The starting design was an antibody Fv that sat across a short loop and the neighbouring helices of an HTH arsR-type domain-containing protein from Streptosporangiaceae. All structures and binding outcomes described here were computed, not measured.

Target sequence: MQMGSDIELTDAARGLLKALASDTRQQILMLFAGGIELTVGQVAERMDLAQSATSTHLATLRDGGVLASRREWKTVYYRADPARIGQALADLQAGLQACCPPAGCSPGACG

Starting design: VH: QITLKESGPTLVKPTQTLTLTCTVSGFSVTDYGVHWIRQPPGKALEWLGVIRLDGFTNYNAAFMSRLTITKDNSKNQVVLTMNNMDPVDTATYYCARLGGYDAEIAYWGQGTLVTVSS VL: DIQMTQSPSSLSASVGDRVTITCKASQDIDDEVAWYQQKPGKAPKLLIYDASTRATGVPDRFSGSGYGTDFTFTISSLQPEDIATYFCQQQLDVRTTFGQGTKLEIK

This is the structural model for those sequences.
């Protein structure tokens, strides 16, 4: 059975998995509910984390396509990126269905 | 001046529930999280959990089945509840707060020794 | 959870000696390590944070280094008042963890 060697997750799906492979980053993501923007300092305060650790987590979430950032002068603001999250989830679901379909489903046909 | 003080029973019987209260002053529990940490006599520190400024809790996985941390914002108090105490839970219990943006635990209560024995 | 493995568990040294304690993280934690001193009957006192930054009022003889998984705490010239237990702590994750401690005694 060689199917696994020919099937790869997209970069978007792998990025999402890496970004959310931390309970801390999952909790940080939830702070952005409702589409709000937060700075590193605001996330650090809410999470009870150091600013340096918080900056690392936010960068990982951004690099994984979970957050977007913008700079306003010297300040970086983060917000959730639901369009990129949605695409990554769709990619992940498609890849897993191609690999390992649920019982009673054809690859790509479960809905 | 920032202070934290633990209060509650110093002797608990096996299987009973421990309830400790951390009373803080010099800051509000709505502005900072409060951590619980314990130290068995002669042994290492064990982080138990935190209740964040917004009330969200994180627990050490080894204790999460029997540990609850709650707070009363109006009283500026944080409460640790630990079920099913055992003699191995004998320890000094501390409440503590971080020191701003350095993730160090800079403000510690004096600690309270809780002995679990028959 | 991120495990912090500290060594040695105990150490005996003479006044004036250089003392080195190590801590190893079970995964990459960048520089998010703190070092604490705890004297008997007292709450721990922060000495070093972010692997190498001394806290306010901490003497120059205390230092730290490391990045990633391997961290070192050093006392350059041991003094009598340095009798204590020393702990590392990772601060990258919200579920913070401590090393098991190193009990330092003076010969």
């Amino acid at each position: 059975m060689q199917m696994g060697s020919d099937i790869e997750l997209t970069d978007a799906a792998r990025g999402l998995l890496k970004a959310l492979a931390s309970d801390t980053r999952q909790q940080i993501l939830m702070l952005f509910a409702g589409g709000i923007e937060l700075t590193v300092g605001q996330v650090a305060e809410r999470m009870d984390l150091a600013q340096s650790a918080t900056s690392t987590h936010l960068a990982t979430l951004r690099d994984g396509g979970v957050l977007a950032s913008r700079r306003e002068w010297k300040t970086v603001y983060y917000r959730a990126d639901p369009a990129r999250i949605g695409q990554a989830l769709a990619d992940l679901q498609a890849g897993l269905q191609a690999c390992c379909p649920p019982a009673g489903c054809s690859p790509g046909a479960c809905g | 001046q920032i202070t934290l003080k633990e209060s509650g029973p110093t002797l608990v019987k096996p299987t009973q529930t421990l309830t400790l209260t951390c009373t803080v002053s010099g800051f509000s529990v709505t502005d900072y999280g409060v951590h619980w940490i314990r130290q068995p006599p002669g042994k290492a520190l064990e982080w138990l959990g935190v209740i964040r400024l917004d009330g969200f809790t994180n627990y050490n996985a080894a204790f999460m089945s029997r540990l609850t941390i709650t707070k009363d914002n109006s009283k500026n108090q944080v409460v640790l509840t630990m079920n099913n105490m055992d003699p191995v839970d004998t320890a000094t219990y501390y409440c503590a707060r971080l020191g701003g943006y350095d993730a160090e635990i800079a403000y510690w209560g004096q600690g309270t020794l809780v002995t679990v024995s028959s | 959870d991120i495990q912090m493995t500290q060594s040695p568990s105990s150490l005996s040294a003479s006044v004036g000696d250089r003392v080195t304690i190590t801590c190893k993280a079970s995964q990459d934690i960048d520089d998010e390590v703190a070092w604490y001193q705890q004297k008997p009957g007292k709450a721990p006192k922060l000495l070093i944070y972010d692997a190498s930054t001394r806290a306010t009022g901490v003497p120059d003889r205390f230092s730290g280094s490391g990045y990633g998984t391997d961290f070192t705490f050093t006392i350059s010239s041991l003094q009598p008042e340095d009798i204590a237990t020393y702990f590392c702590q990772q601060q990258l994750d919200v579920r913070t963890t401590f090393g098991q401690g190193t009990k330092l005694e003076i010969k």

Residues are numbered sequentially along each chain. Heavy-chain Gly33, His35 and Leu98 gathered around Asp48 in the target's loop, while CDR-H2 met target Gln27, Arg46 and Met47, and CDR-H3 reached Ala50 and Gln51. The light chain covered target Asp23, Thr24 and Leu49, along with the helix bearing Ser52, Ala53 and His57.

The first mutant, heavy-chain E104Y, gave a predicted gain. The CDR-H3 glutamate had made no steady contact, whereas tyrosine packed against target Ala50. An aromatic ring probably suited that small nonpolar side chain better than a carboxylate did. The mutation was carried forward.

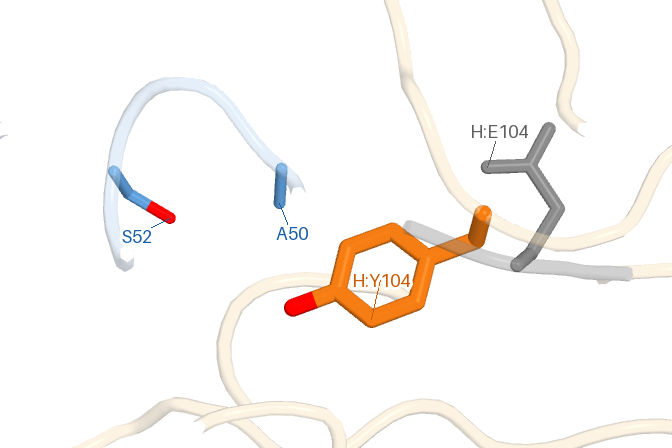
Heavy-chain E104Y beside target Ala50 and Ser52, with the old side chain gray, the new one orange and target residues blue. In every panel, a dashed line is a polar contact in that particular model; some don't hold up in repeat predictions, and the text doesn't count them.

Heavy-chain A103E/light-chain A55H was superior by the score to the best design so far. Heavy-chain Ala103 had rested on target Ala50, which the glutamate only grazed, and light-chain position 55 made no steady contact in either form. Nearby, heavy-chain Tyr101 gained a backbone-to-backbone hydrogen bond with target Gln51, and heavy-chain Asp102 bonded to the backbone of target Ser52. CDR-H3 may have settled more favorably, but neither mutation could be credited alone. Both were kept.

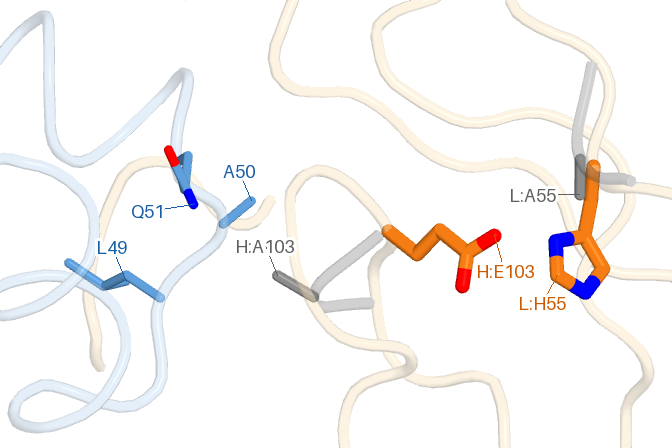
Heavy-chain A103E/light-chain A55H, with target Leu49, Ala50 and Gln51.

Light-chain D93E left the prediction essentially unchanged. Aspartate had hydrogen-bonded to target Thr24, and the longer glutamate reached Ser22 as well. The added bond brought no evident advantage, and aspartate stayed.

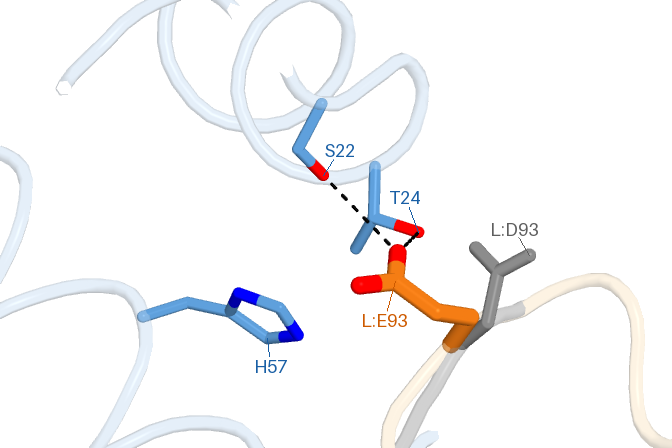
Light-chain D93E near target Ser22, Thr24 and His57.

A large predicted loss followed light-chain V94S. Valine had packed against target Thr24 and Leu49 while its backbone bonded to Thr24; with serine, the complex could not be modelled reliably. Serine offers the same backbone groups, so the missing nonpolar bulk was the likelier cause.

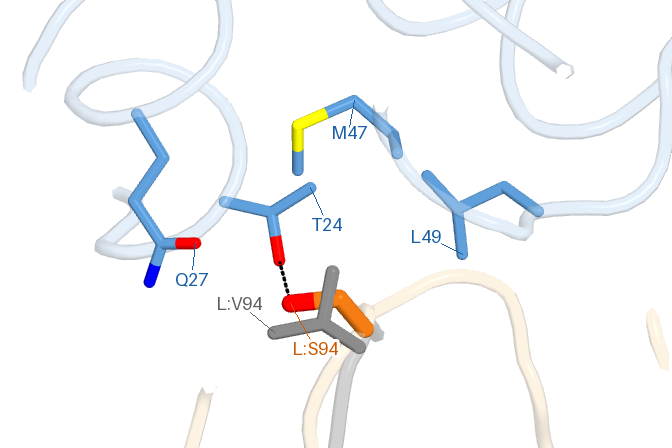
Light-chain V94S with target Thr24, Gln27, Met47 and Leu49.

Heavy-chain Y101F came out about level with the best design so far and was not adopted. Phenylalanine preserved the backbone hydrogen bond with target Gln51 but gave up tyrosine's packing on that residue. Neither that packing nor the hydroxyl appeared essential.

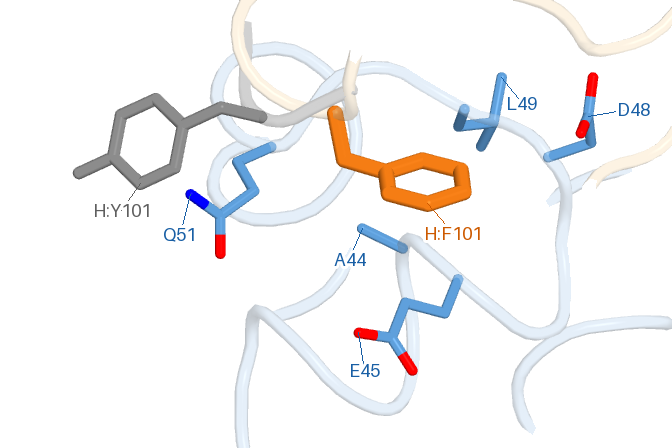
Heavy-chain Y101F with target Ala44, Glu45, Asp48, Leu49 and Gln51.

Light-chain L92F was neutral by the score. Leucine had lain against Ala53, Thr56 and His57 on a target helix. Phenylalanine kept the packing on the latter two and the backbone hydrogen bond to His57, suggesting that another large hydrophobic side chain could serve. Leucine was retained.

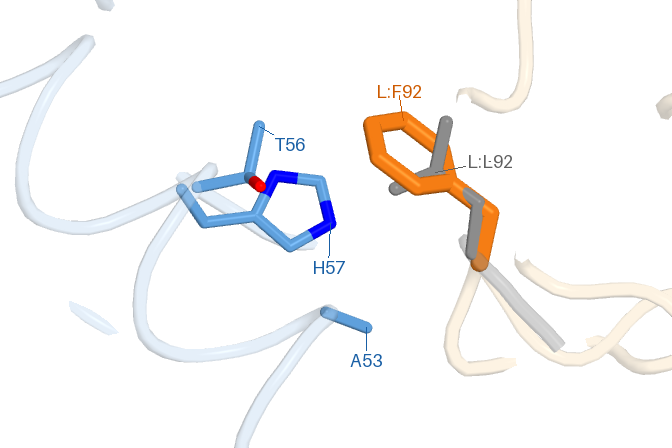
Light-chain L92F beside target Ala53, Thr56 and His57.

The double mutant heavy-chain V50H/R52Y was far inferior by the score. Heavy-chain Arg52 had hydrogen-bonded to target Gln27 and the Arg46 backbone and leaned on Met47, while heavy-chain Val50 only brushed target Asp48. The mutant had no dependable placement. Losing arginine's long reach and hydrogen-bond donors was a plausible cause, although crowding by histidine could not be excluded.

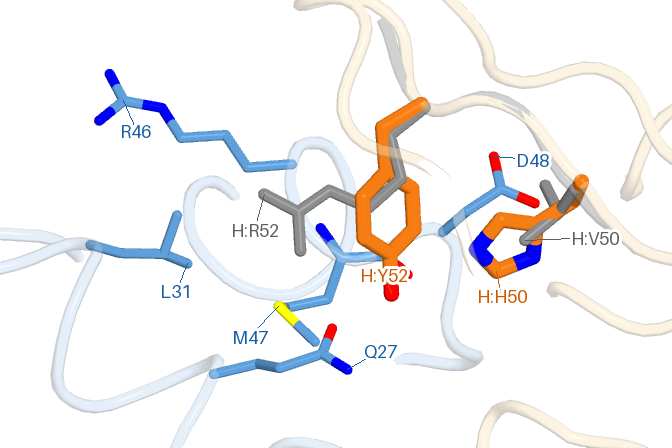
Heavy-chain V50H/R52Y laid onto the earlier design's pose, with target Gln27, Leu31, Arg46, Met47 and Asp48.

Light-chain L92D produced a large predicted loss. The backbone bond to target His57 survived, but the packing on Ala53, Thr56 and His57 disappeared. A new hydrogen bond from light-chain Gln91 to the target Asp48 backbone did not compensate. A short, charged side chain was apparently a poor cover for this helix face.

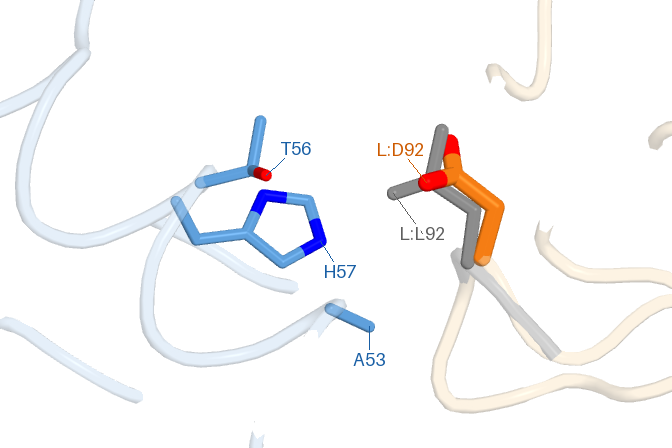
Light-chain L92D with target Ala53, Thr56 and His57.

With heavy-chain D102S, the design was far inferior by the score. Aspartate had hydrogen-bonded to the backbone of target Gln51 and Ser52, and the serine mutant found no convincing binding mode. Those target residues begin a helix, where exposed backbone NH groups often favor a carboxylate. Serine probably lacked the necessary reach and charge.

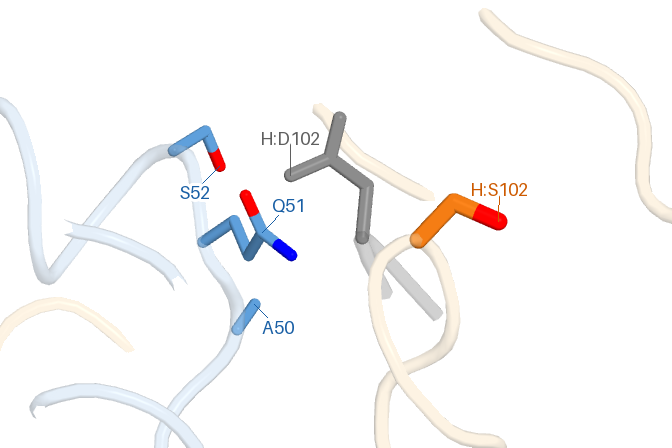
Heavy-chain D102S laid onto the earlier design's pose, near target Ala50, Gln51 and Ser52.

Heavy-chain L98G also brought a large predicted loss. Leucine had pressed against Asp48 and Leu49 in the target's loop, and without it the antibody's position became uncertain. Glycine may have both left a cavity and loosened CDR-H3.

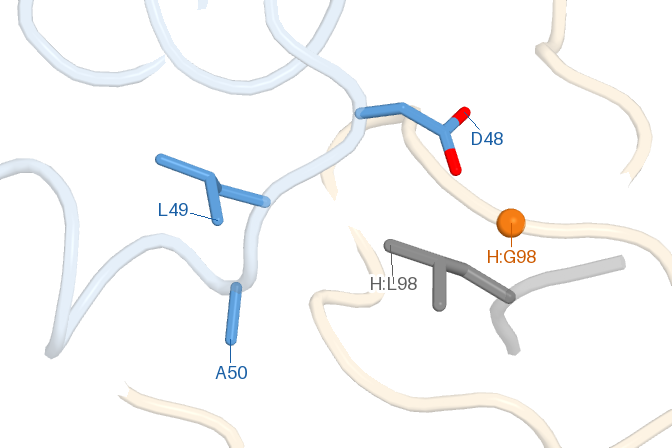
Heavy-chain L98G superposed on the earlier design's pose, with target Asp48, Leu49 and Ala50.

Light-chain L92N was inferior by the score, though less severely than the aspartate mutant. It likewise lost leucine's packing on the target helix, kept the backbone bond to His57, and gained the bond from light-chain Gln91 to target Asp48. The comparison suggested that losing the packing was costly in itself and that negative charge added to the cost.

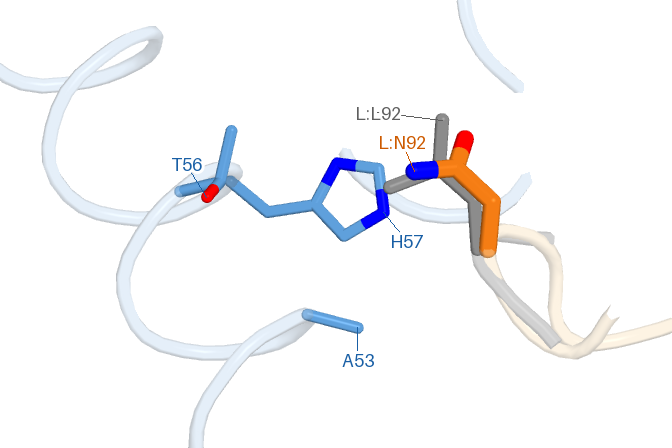
Light-chain L92N next to target Ala53, Thr56 and His57.

For light-chain L92H, the predicted loss was large. Where leucine had covered target Ala53, Thr56 and His57, histidine yielded no trustworthy arrangement to inspect. Since phenylalanine had been tolerated, the ring's polarity seemed a likelier problem than its size.

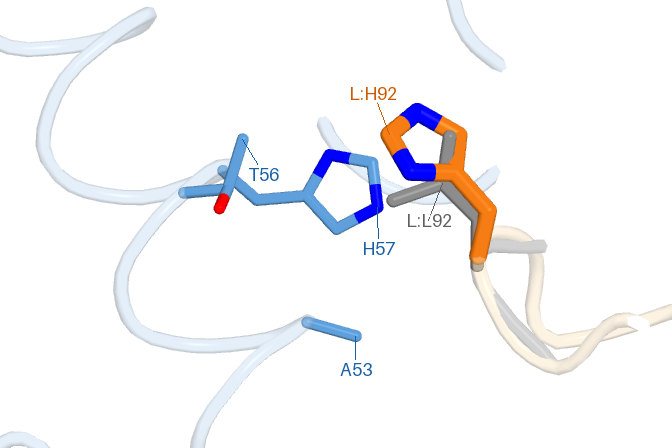
Light-chain L92H laid onto the earlier design's pose, with target Ala53, Thr56 and His57.

Heavy-chain N58S proved far inferior by the score. Asparagine had hydrogen-bonded to target Gln27, which the shorter serine scarcely reached. Heavy-chain Phe56 also lost its packing on Gln27, and heavy-chain Asp102 its bond to the target Ser52 backbone, although heavy-chain Arg52 gained one to the target Met47 backbone. The asparagine may therefore have helped to align the wider interface.

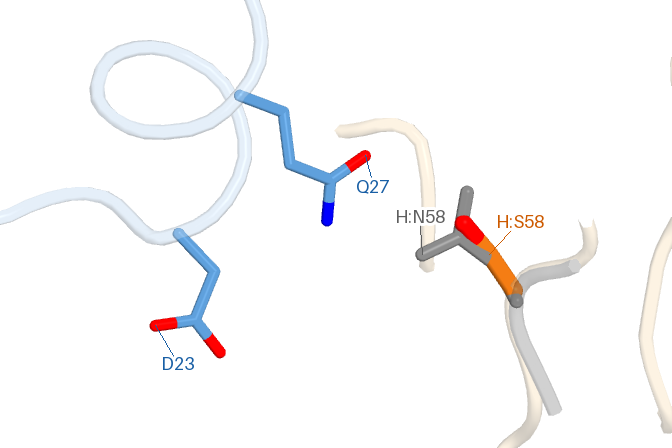
Heavy-chain N58S near target Asp23 and Gln27.

Heavy-chain Y32R yielded a predicted gain and was carried forward. Tyrosine and arginine alike made only glancing contact with target Asp48, while light-chain Gln91 gained a hydrogen bond to that residue's backbone. This bond had also appeared in inferior mutants, so the contacts did not fully explain the result. A positive charge near the acidic Asp48 may have helped.

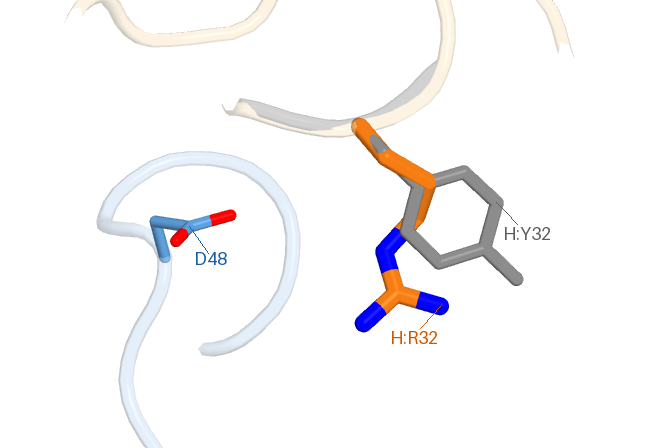
Heavy-chain Y32R beside target Asp48.

Heavy-chain G33N led to a large predicted loss. Glycine had hydrogen-bonded through its backbone to target Asp48, and the mutant could not be placed with confidence. An added side chain probably obstructed that close approach or altered the shape of CDR-H1.

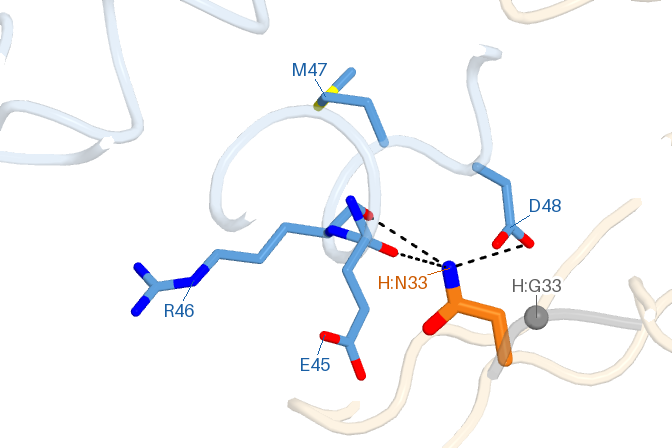
Heavy-chain G33N superposed on the earlier design's pose, with target Glu45, Arg46, Met47 and Asp48.

The best design overall combined heavy-chain Y32R/A103E/E104Y with light-chain A55H. It was far superior to the start by the score, and its interface was predicted with confidence.

Final design: VH: QITLKESGPTLVKPTQTLTLTCTVSGFSVTDRGVHWIRQPPGKALEWLGVIRLDGFTNYNAAFMSRLTITKDNSKNQVVLTMNNMDPVDTATYYCARLGGYDEYIAYWGQGTLVTVSS VL: DIQMTQSPSSLSASVGDRVTITCKASQDIDDEVAWYQQKPGKAPKLLIYDASTRHTGVPDRFSGSGYGTDFTFTISSLQPEDIATYFCQQQLDVRTTFGQGTKLEIK

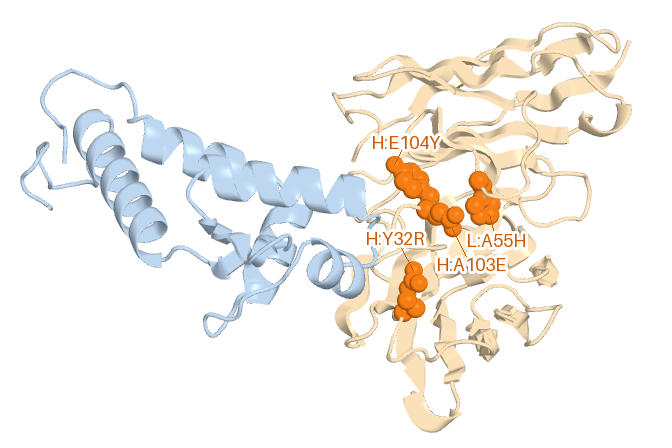
The whole final complex, with the target pale blue, the binder pale orange and side chains that differ from the start as orange spheres.

The predictions favored a binder that fitted closely around the target's Asp48 to Ala50 loop, using heavy-chain Gly33 and His35 for hydrogen bonds and heavy-chain Leu98 and Tyr104 for packing, with arginine nearby at heavy-chain position 32. On the flanks, they favored polar side chains of sufficient reach: heavy-chain Asn58, and probably Arg52, for target Gln27, and heavy-chain Asp102 for the backbone at the start of the target helix. Light-chain positions 92 and 94 called for hydrophobic residues, leucine or phenylalanine at the former and valine at the latter, whereas light-chain 93 and heavy-chain 101 tolerated conservative exchanges. The changes to avoid were polar or charged residues at those hydrophobic light-chain sites, shorter side chains at heavy-chain 58, 98 or 102, added bulk at heavy-chain 33, and the heavy-chain V50H/R52Y pair.